# Designing a minibinder against an Arachis cysteine proteinase inhibitor

The most distinctive feature of this site is a tryptophan, a broad aromatic surface with one polar edge, sitting directly after a proline. The target is a cysteine proteinase inhibitor from Arachis, a member of the cystatin family, which blocks papain-like proteases. The binder is a 69-residue helical minibinder. Both chains are numbered sequentially.

Target sequence: MATLGGNRVVEGSQNSIEIQNLARFALEEHNKKSNSSLELVRVISAKEQVVAGSIYEITMVAKDGDEKKQVYEAKVLVKPWLNFKELQEFKLVTDDDNENDNAASVSRALI

Starting binder sequence: ESEEEEGIILSKEELIELLKEMINGAAEYARKTLKGEEPSEEDIRSVITVITQTIRIAKILIEKYLKSQ

A model of the two together, with the target as the first chain:
């Protein structure tokens, strides 16, 4: 049986207004839940998993109120036909989390 | 976790029902968003986006179903 739900890289996500809006949505939902003030700096990458909707895994740079820039990952479920979005996961990407390929990307993205 | 594996495999009947839900939902969104007397350019763009993304997702779901045969 072929794997059907694999993540697909979203081409042009760095410049996609739709992906940027999803990233801002994720930050806004996280800010409300965590009483924080993260602001989007830029999207690094996004992957999409199509299910009964789409799950976007968005990697982005955001800054806090002290202008400290860090890399975050968010999972956002989207069902366009319901005008529905839901933040499912949000995490800070760290060196320990980045033992794989992300470590180099995180370092370069923080410029 | 087996039920949560990537690419949940839908039966034909489940796929058909999901596709109907998607089309009906997109139509309802368009009707509600454009029912005002003066829909804005933003409203029109929003409806186009919903329809476009709904069709794109539907195509992918159909392709995934066909691959699982």
């Amino acid at each position: 049986m072929a794997t059907l739900g694999g993540n697909r890289v979203v081409e042009g996500s760095q410049n996609s207004i739709e992906i940027q809006n999803l990233a801002r949505f994720a930050l806004e939902e996280h800010n409300k839940k965590s009483n924080s003030s993260l602001e989007l700096v830029r999207v690094i990458s996004a992957k999409e998993q199509v299910v009964a909707g789409s799950i976007y895994e968005i990697t982005m740079v955001a800054k806090d109120g002290d202008e400290k820039k860090q890399v975050y990952e968010a999972k956002v479920l989207v069902k366009p036909w319901l005008n529905f979005k839901e933040l499912q996961e949000f995490k800070l990407v760290t060196d320990d989390d980045n033992e794989n390929d992300n470590a180099a990307s995180v370092s370069r993205a923080l410029i | 976790e087996s039920e949560e594996e990537e690419g949940i495999i839908l039966s034909k009947e489940e796929l058909i029902e999901l596709l109907k839900e998607m089309i009906n939902g997109a139509a309802e969104y368009a009707r509600k968003t454009l029912k005002g007397e003066e829909p804005s350019e933003e409203d029109i763009r929003s409806v186009i986006t919903v329809i476009t993304q709904t069709i794109r997702i539907a195509k992918i779901l159909i392709e995934k179903y066909l691959k699982s045969q």

The tryptophan is W81 of the target, next to P80 and close to N83. Beside it runs a second stretch, from E48 through Q49, V50, V51 and A52 to G53. The starting binder meets these two surfaces mainly with two helices. On helix 2, L18 contacts A52, M22 covers W81 and Y29 rests against N83. On helix 3, Q53 and I57 reach P80, T54 and I57 reach W81, I60 and L61 cover V50, K64 hydrogen-bonds to the V50 backbone, and R56 pairs with E48 and Y56.

Every pose and ranking here is inferred from a structure prediction model's view of the interface; nothing was measured. Each variant is compared with the parent sequence, the best design so far, and replaces it only if it ranks better.

## R56->E

On binder helix 3, R56->E swaps a positive side chain for a negative one, and the variant ranks worse. In the parent sequence, R56 forms a salt bridge with the target's E48 and a hydrogen bond with its Y56. With glutamate there, the model finds no placement it trusts. The likely reason is charge: E56 would face E48 with repulsion where there was attraction.

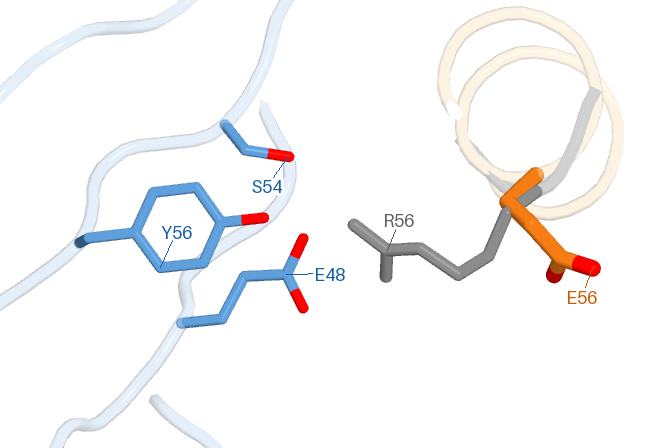
Close-up of R56->E, with the old side chain in gray, the new one in orange and target residues E48, S54 and Y56 in blue. Here and below, any dashes link polar atoms that lie close in one sampled model; the text goes by what most predictions agree on, which may be fewer bonds.

## K64->M

K64->M, near the end of helix 3, leaves the predicted binding essentially unchanged, so the lysine stays. K64 hydrogen-bonds through its side chain to the backbone of the target's V50. M64 cannot do that, but it lies against V50 instead. One plausible reading is an even trade, a polar contact given up for a greasy one.

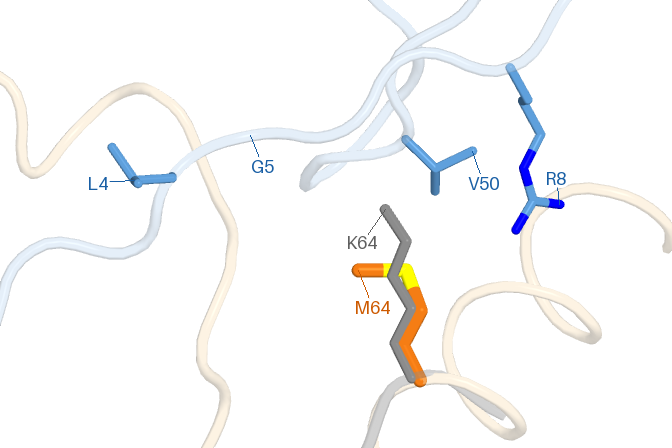
Close-up of K64->M beside target residues L4, G5, R8 and V50.

## I57->F

I57->F puts an aromatic ring in the middle of helix 3, and the modelled interface deteriorates badly. I57 nestles against P80 and W81 of the target. The phenylalanine variant yields no reliable pose, so its own contacts can't be read. Size is the probable problem: the ring is bulkier than isoleucine and may not fit the space beside P80 and W81.

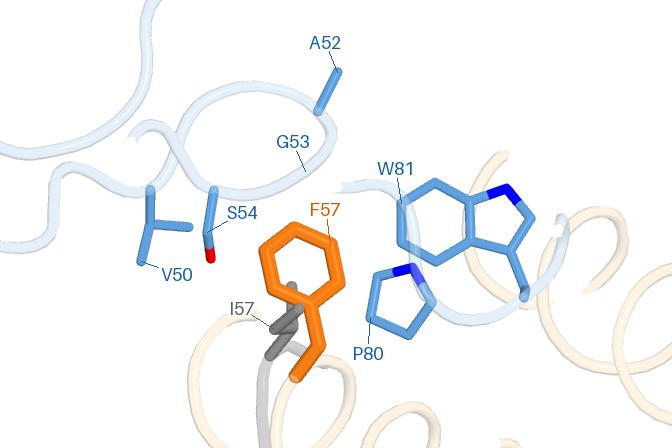
Close-up of I57->F with target residues V50, A52, G53, S54, P80 and W81.

## I57->L

At the same position, I57->L keeps the size and greasiness but moves the branch point of the side chain. It ranks worse, though the drop is smaller than with phenylalanine. Again the model loses confidence in how the binder sits, and the contacts with P80 and W81 can no longer be relied on. Since leucine has as many carbons as isoleucine, side-chain shape, and not only bulk, seems to count here.

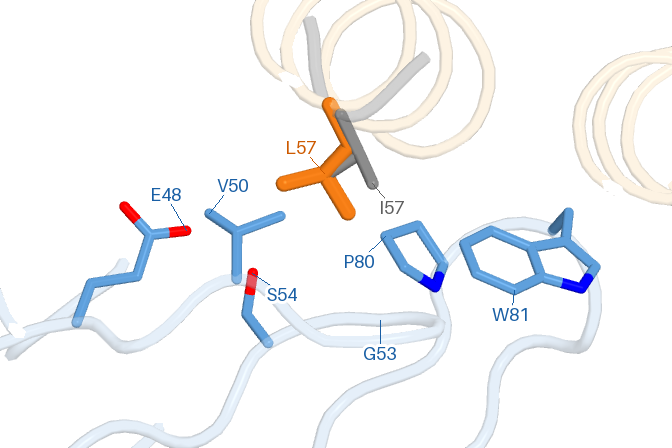
Close-up of I57->L with target residues E48, V50, G53, S54, P80 and W81.

## I9->M with L61->Y

This variant pairs I9->M, in a loop near the start of the binder, with L61->Y on helix 3, and it is predicted to diminish binding strongly. I9 has no lasting contact with the target, whereas L61 covers the target's V50. No dependable pose emerges for either new residue. The bulk of tyrosine beside V50 could be to blame, but the two mutations are not separated, so neither can be held responsible.

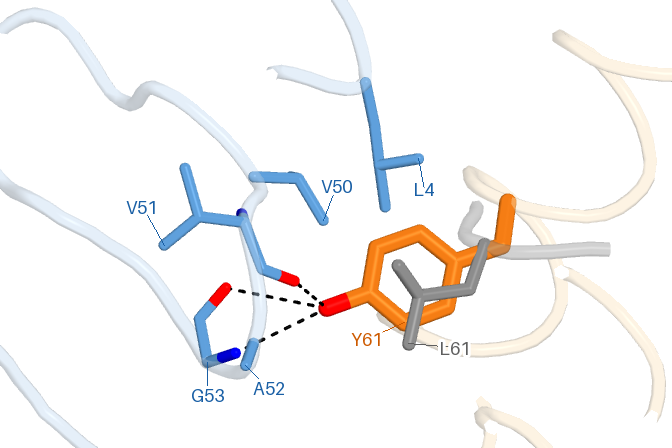
Close-up of L61->Y with target residues L4, V50, V51, A52 and G53.

## M22->R

M22->R places a positive charge on helix 2, opposite the tryptophan, and the variant ranks far worse. M22 is one of the residues lying on W81. With arginine in its place, the predicted complex loses its definition. Arginine can sit well beside aromatic rings in other proteins, so the likelier difficulty is fitting a longer, charged side chain into a contact built around a flexible, uncharged one.

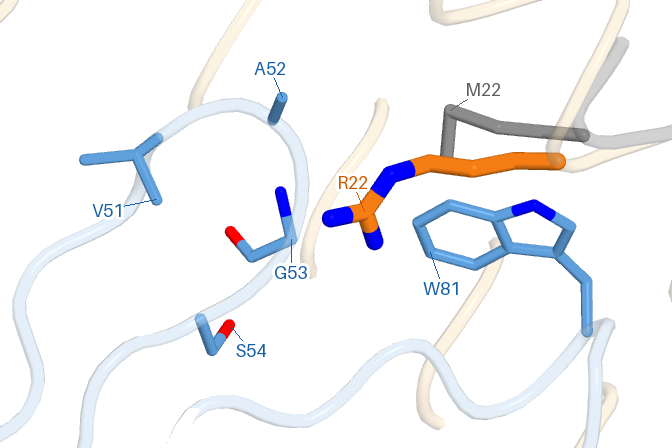
Close-up of M22->R with target residues V51, A52, G53, S54 and W81.

## L61->Q

L61->Q trades a greasy side chain on helix 3 for a polar one of similar length, and the modelled interface improves. L61 had covered V50; Q61 instead hydrogen-bonds through its side chain to the backbone of the target's V51. Contacts appear on helix 2 as well: L18 now reaches W81, and E21 both hydrogen-bonds to W81 and lies against it. The new polar contact, together with the fuller cover on the tryptophan, probably accounts for the gain. Q61 joins the parent sequence.

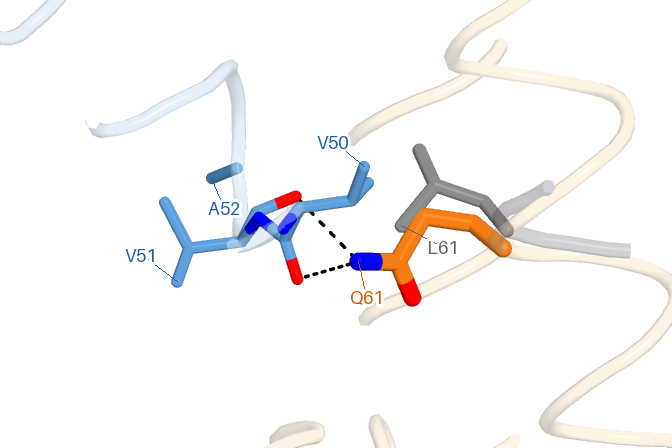
Close-up of L61->Q with target residues V50, V51 and A52.

## Y29->F with I57->V

Y29->F removes a hydroxyl on helix 2, while I57->V trims one carbon from helix 3. Together they make the variant rank far worse. In the parent sequence, Y29 rests on the target's N83, and I57 touches G53, P80 and W81. Neither replacement has a pose that can be trusted. Valine may leave a gap where isoleucine fits, and phenylalanine loses tyrosine's polar group, but the pair cannot be untangled.

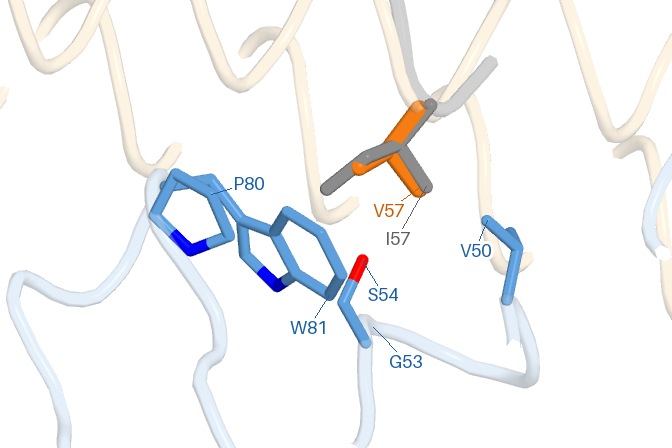
Close-up of I57->V with target residues V50, G53, S54, P80 and W81.

## E6->A with G7->A

Both mutations sit on the short first helix, E6->A removing a charge and G7->A adding a methyl group. The predicted binding is about level with that of the parent sequence, and neither is kept. E6 makes only glancing contact with the target's G5, G6 and Q49, and A6 grazes V51 instead. Residue 7 stays lightly in touch with G5 and Q49. L18 loses its hold on W81, yet the ranking hardly moves. Contacts this light probably leave little to lose at positions 6 and 7.

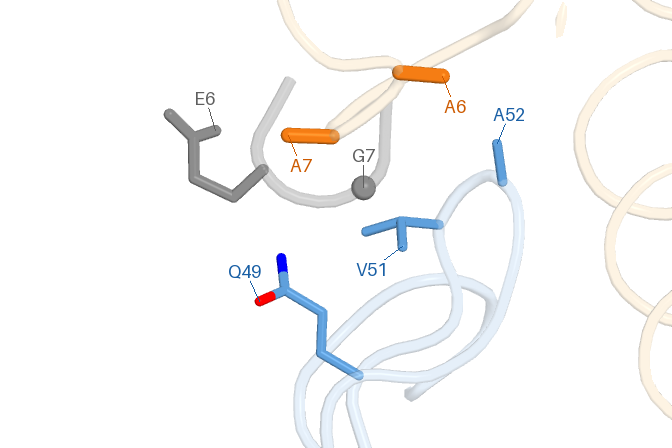
Close-up of E6->A and G7->A with target residues Q49, V51 and A52, the old binder laid onto the new pose.

## I8->L with M22->Q

I8->L reshapes a greasy residue on helix 1, and M22->Q makes the residue over the tryptophan polar but not charged. The variant ranks about the same as the parent sequence, which stays in place. L8 settles against the target's V51, where I8 only skimmed Q49 and V50. Q22 still lies on W81, while L18 and E21 lose their contacts with it. Glutamine is uncharged and close to methionine in length, which may be why it is tolerated where arginine is not.

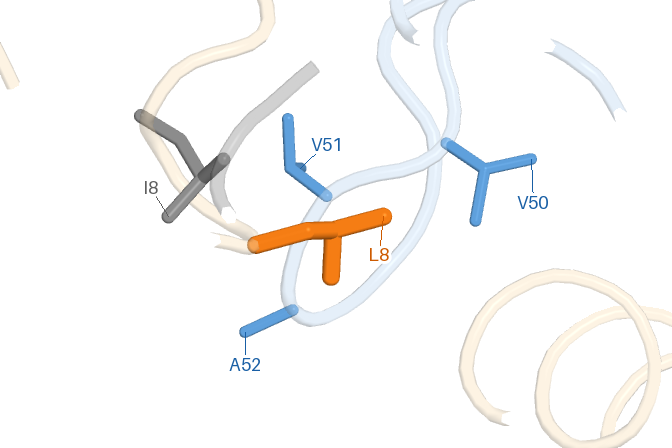
Close-up of I8->L with target residues V50, V51 and A52, the old binder laid onto the new pose.

## E6->D with V50->Q

E6->D shortens an acidic side chain on helix 1, and V50->Q turns a small greasy residue on the binder's helix 3 polar. Predicted binding falls steeply. E6 grazes the target's G5, G6 and Q49; the binder's own V50 grazes the target's P80 and W81. Neither new residue comes with a dependable pose. A polar group near P80 and W81 may suit that greasy surroundings poorly, but this variant does not isolate the effect.

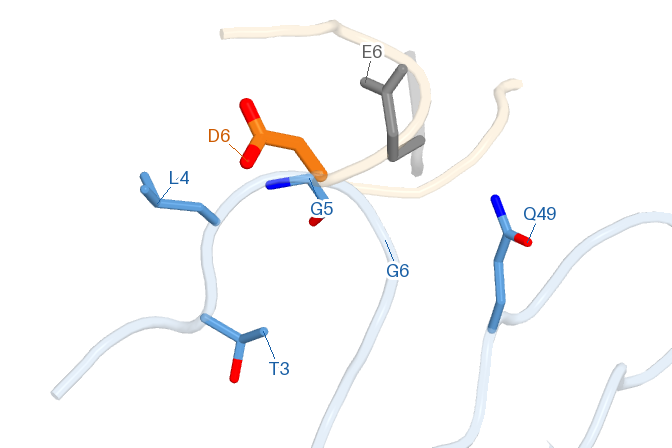
Close-up of E6->D with target residues T3, L4, G5, G6 and Q49, the variant laid onto the earlier design's pose.

## M22->Y with Q61->M

Here M22->Y sets an aromatic ring over the tryptophan, and Q61->M makes position 61 greasy again. The modelled interface deteriorates severely. The parent sequence has M22 lying on W81 and Q61 hydrogen-bonded to the backbone of V51. Methionine cannot make that hydrogen bond, and tyrosine is bulkier than the residue it replaces. Either change could do harm, and with no confident placement to inspect, the blame stays shared.

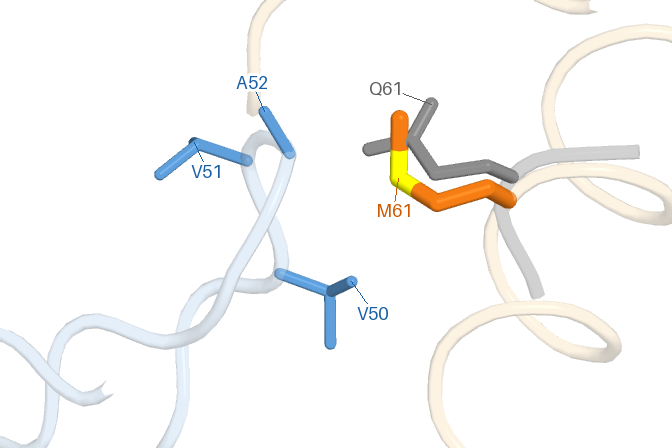
Close-up of Q61->M with target residues V50, V51 and A52.

## K64->R with S68->A

K64->R keeps the positive charge near the end of helix 3 but changes its shape, and S68->A removes a hydroxyl one turn further on. The variant is predicted to boost binding. R64 preserves the side-chain hydrogen bond to the backbone of the target's V50, and residue 68 has no steady contact before or after. Arginine's larger hydrogen-bonding group may help, although the listed contacts show no new partner and the two mutations are not separated. Both R64 and A68 enter the parent sequence.

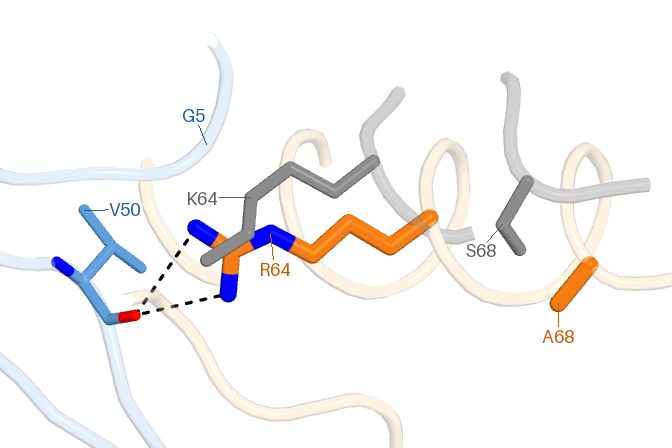
Close-up of K64->R and S68->A with target residues G5 and V50.

## G25->A

G25->A adds a single methyl group to helix 2, and the variant ranks far worse. G25 merely grazes W81, so there is little contact to lose. With alanine, however, the model no longer commits to a pose. Space is the simplest explanation: glycine lies so close to the tryptophan that even one extra carbon may push the helix away.

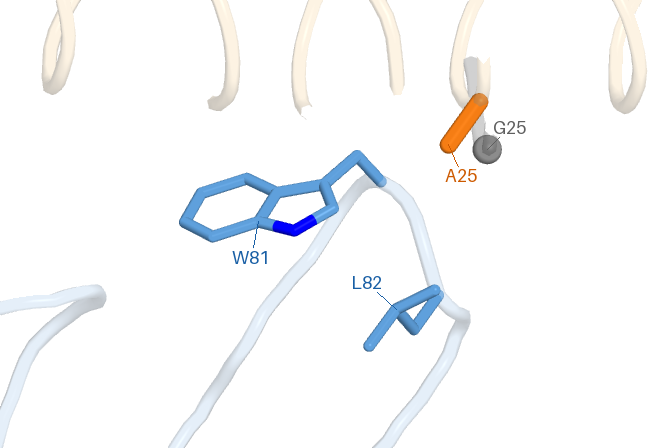
Close-up of G25->A with target residues W81 and L82.

## E5->D with E6->N

These neighbours on helix 1 change together, E5->D shortening an acid and E6->N replacing one with a neutral amide. Predicted binding holds steady, and the parent sequence is retained. Residue 5 shifts from a light touch on the target's N7 to one on G5. E6 had a hydrogen bond from its own backbone to Q49, while N6 only brushes Q49. That a backbone contact can fade without a cost suggests this edge of the interface contributes little.

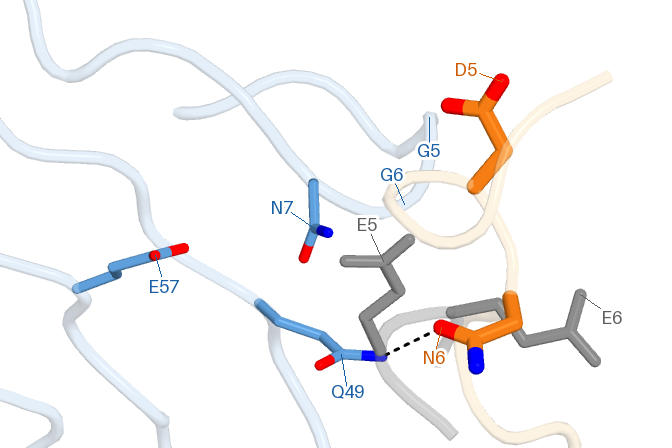
Close-up of E5->D and E6->N with target residues G5, G6, N7, Q49 and E57.

## E6->L with N24->D

E6->L replaces an acid on helix 1 with a greasy residue, and N24->D introduces an acid on helix 2. The variant ranks better than the parent sequence. Neither new side chain steadily touches the target, and the backbone hydrogen bond from residue 6 to Q49 disappears. Next door, though, G7 gains a backbone-to-backbone hydrogen bond with A52, and I8 now rests on Q49. A better-seated first helix may explain the gain, but which mutation brings it about is unresolved. L6 and D24 are both carried forward.

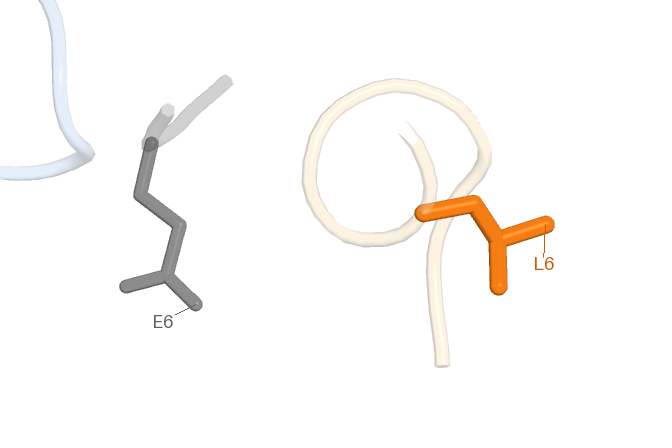
Close-up of E6->L, the old binder laid onto the new pose, with no target residue close enough to be drawn.

## E4->D with Y29->F

E4->D shortens an acid on helix 1, alongside a second appearance of Y29->F on helix 2. The variant is predicted to weaken binding greatly. E4 has no steady target contact, while Y29 rests on N83, and the pose becomes unreliable with both changed. Suspicion falls on the lost tyrosine hydroxyl, since position 4 seems idle. Still, the contact with N83 is listed only as packing, so it does not show why a hydroxyl would matter.

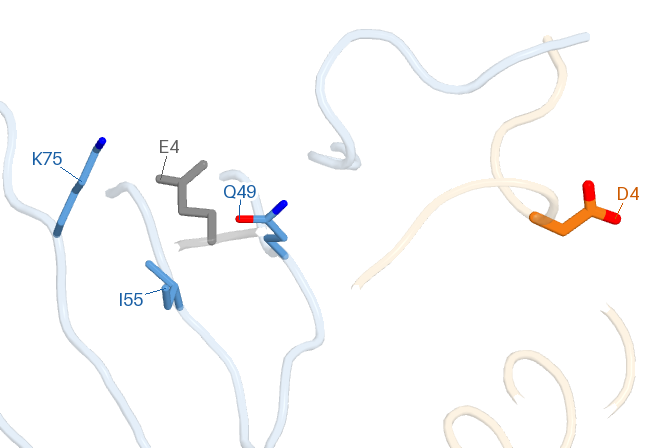
Close-up of E4->D with target residues Q49, I55 and K75, the variant laid onto the earlier design's pose.

## E21->I with Y29->Q

Both mutations fall on helix 2: E21->I exchanges an acid for a greasy side chain, and Y29->Q gives up an aromatic ring for an amide. The variant ranks far worse. E21 had hydrogen-bonded to W81 and lain against it; I21 merely grazes it. Q29 spreads faint contacts over P80, W81, L82 and N83 in place of tyrosine's firm one on N83. The contacts of G7 with A52, I8 with Q49 and L18 with W81 vanish too. Isoleucine cannot supply the lost hydrogen bond, which probably hurts, but the share due to each mutation is unknown.

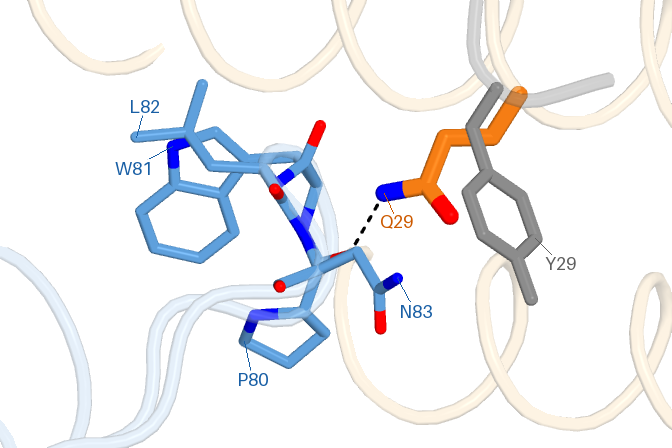
Close-up of Y29->Q with target residues P80, W81, L82 and N83.

## E3->I with L6->P

On helix 1, E3->I makes an acidic position greasy and L6->P brings in a rigid proline. The predicted binding is practically unchanged, so E3 and L6 remain. Neither position touches the target steadily before or after. The backbone hydrogen bond between G7 and A52 is lost, yet the ranking does not suffer. That contact, then, is probably not decisive by itself.

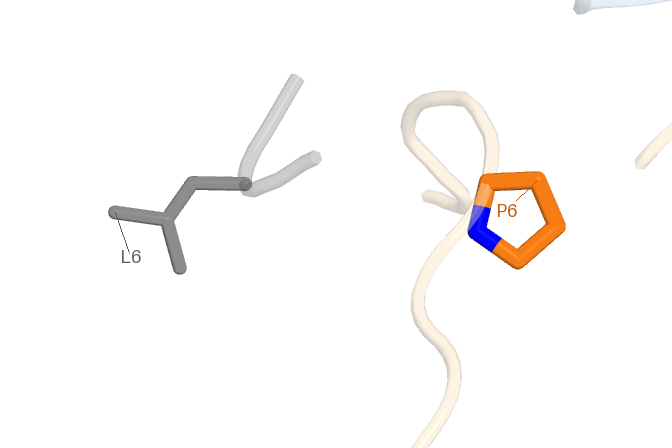
Close-up of L6->P, the old binder laid onto the new pose, with no target residue close enough to be drawn.

## The resulting design

The best design is the parent sequence as it stood after E6->L with N24->D. It differs from the start by E6->L, N24->D, L61->Q, K64->R and S68->A, and it ranks far better than the starting binder, with a confidently predicted interface.

Final binder sequence: ESEEELGIILSKEELIELLKEMIDGAAEYARKTLKGEEPSEEDIRSVITVITQTIRIAKIQIERYLKAQ

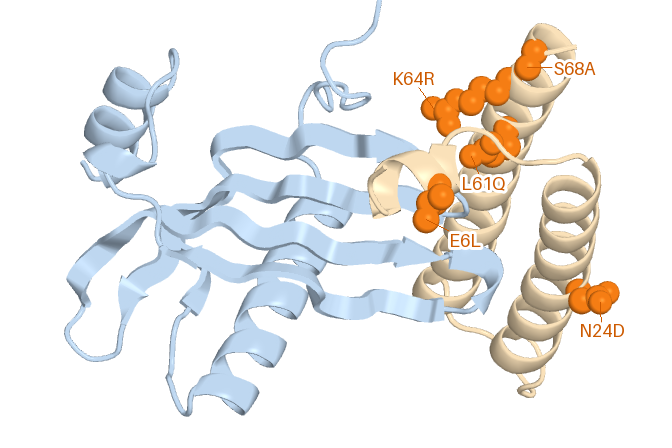
The whole final complex, with the target in pale blue, the binder in pale orange and the side chains that differ from the start shown as orange spheres.

## What this target wants from a binder

The predictions favor a binder that covers W81 closely from helix 2. L18, E21 and M22 all lie on it in the final design, with E21 adding a hydrogen bond. Position 22 calls for a flexible, uncharged side chain: methionine serves, glutamine appears tolerable, and arginine is best avoided. Tyrosine there is doubtful, as it was tried only alongside another mutation. Position 25 should stay glycine, because even alanine is predicted to be costly.

Position 29 favors tyrosine, next to the target's N83. Both phenylalanine and glutamine accompany steep predicted losses, though always with a second mutation present.

On helix 3, I57 is the most exacting greasy contact, set against G53, P80 and W81. Phenylalanine and leucine each rank worse there on their own, and valine does so in company, so isoleucine is the residue to keep. R56 should remain positive to pair with the target's E48, even though it also lies near the target's R8, a like charge.

Along the stretch from V50 to V51, the predictions favor side chains that can hydrogen-bond to exposed backbone. Glutamine at position 61 is the clearest case, improving on leucine by itself. At position 64, arginine is favored over lysine, with the caveat that S68->A came along with it, and methionine roughly matches lysine.

The first helix is more forgiving. Position 6 accepts several side chains with little predicted change, and leucine is present in the best design, though its benefit is not separated from that of N24->D. Effort is better spent on protecting the close fit around W81 and P80 and on satisfying the backbone at V50 and V51, while avoiding added bulk at positions 25 and 57 and reversed charge at position 56.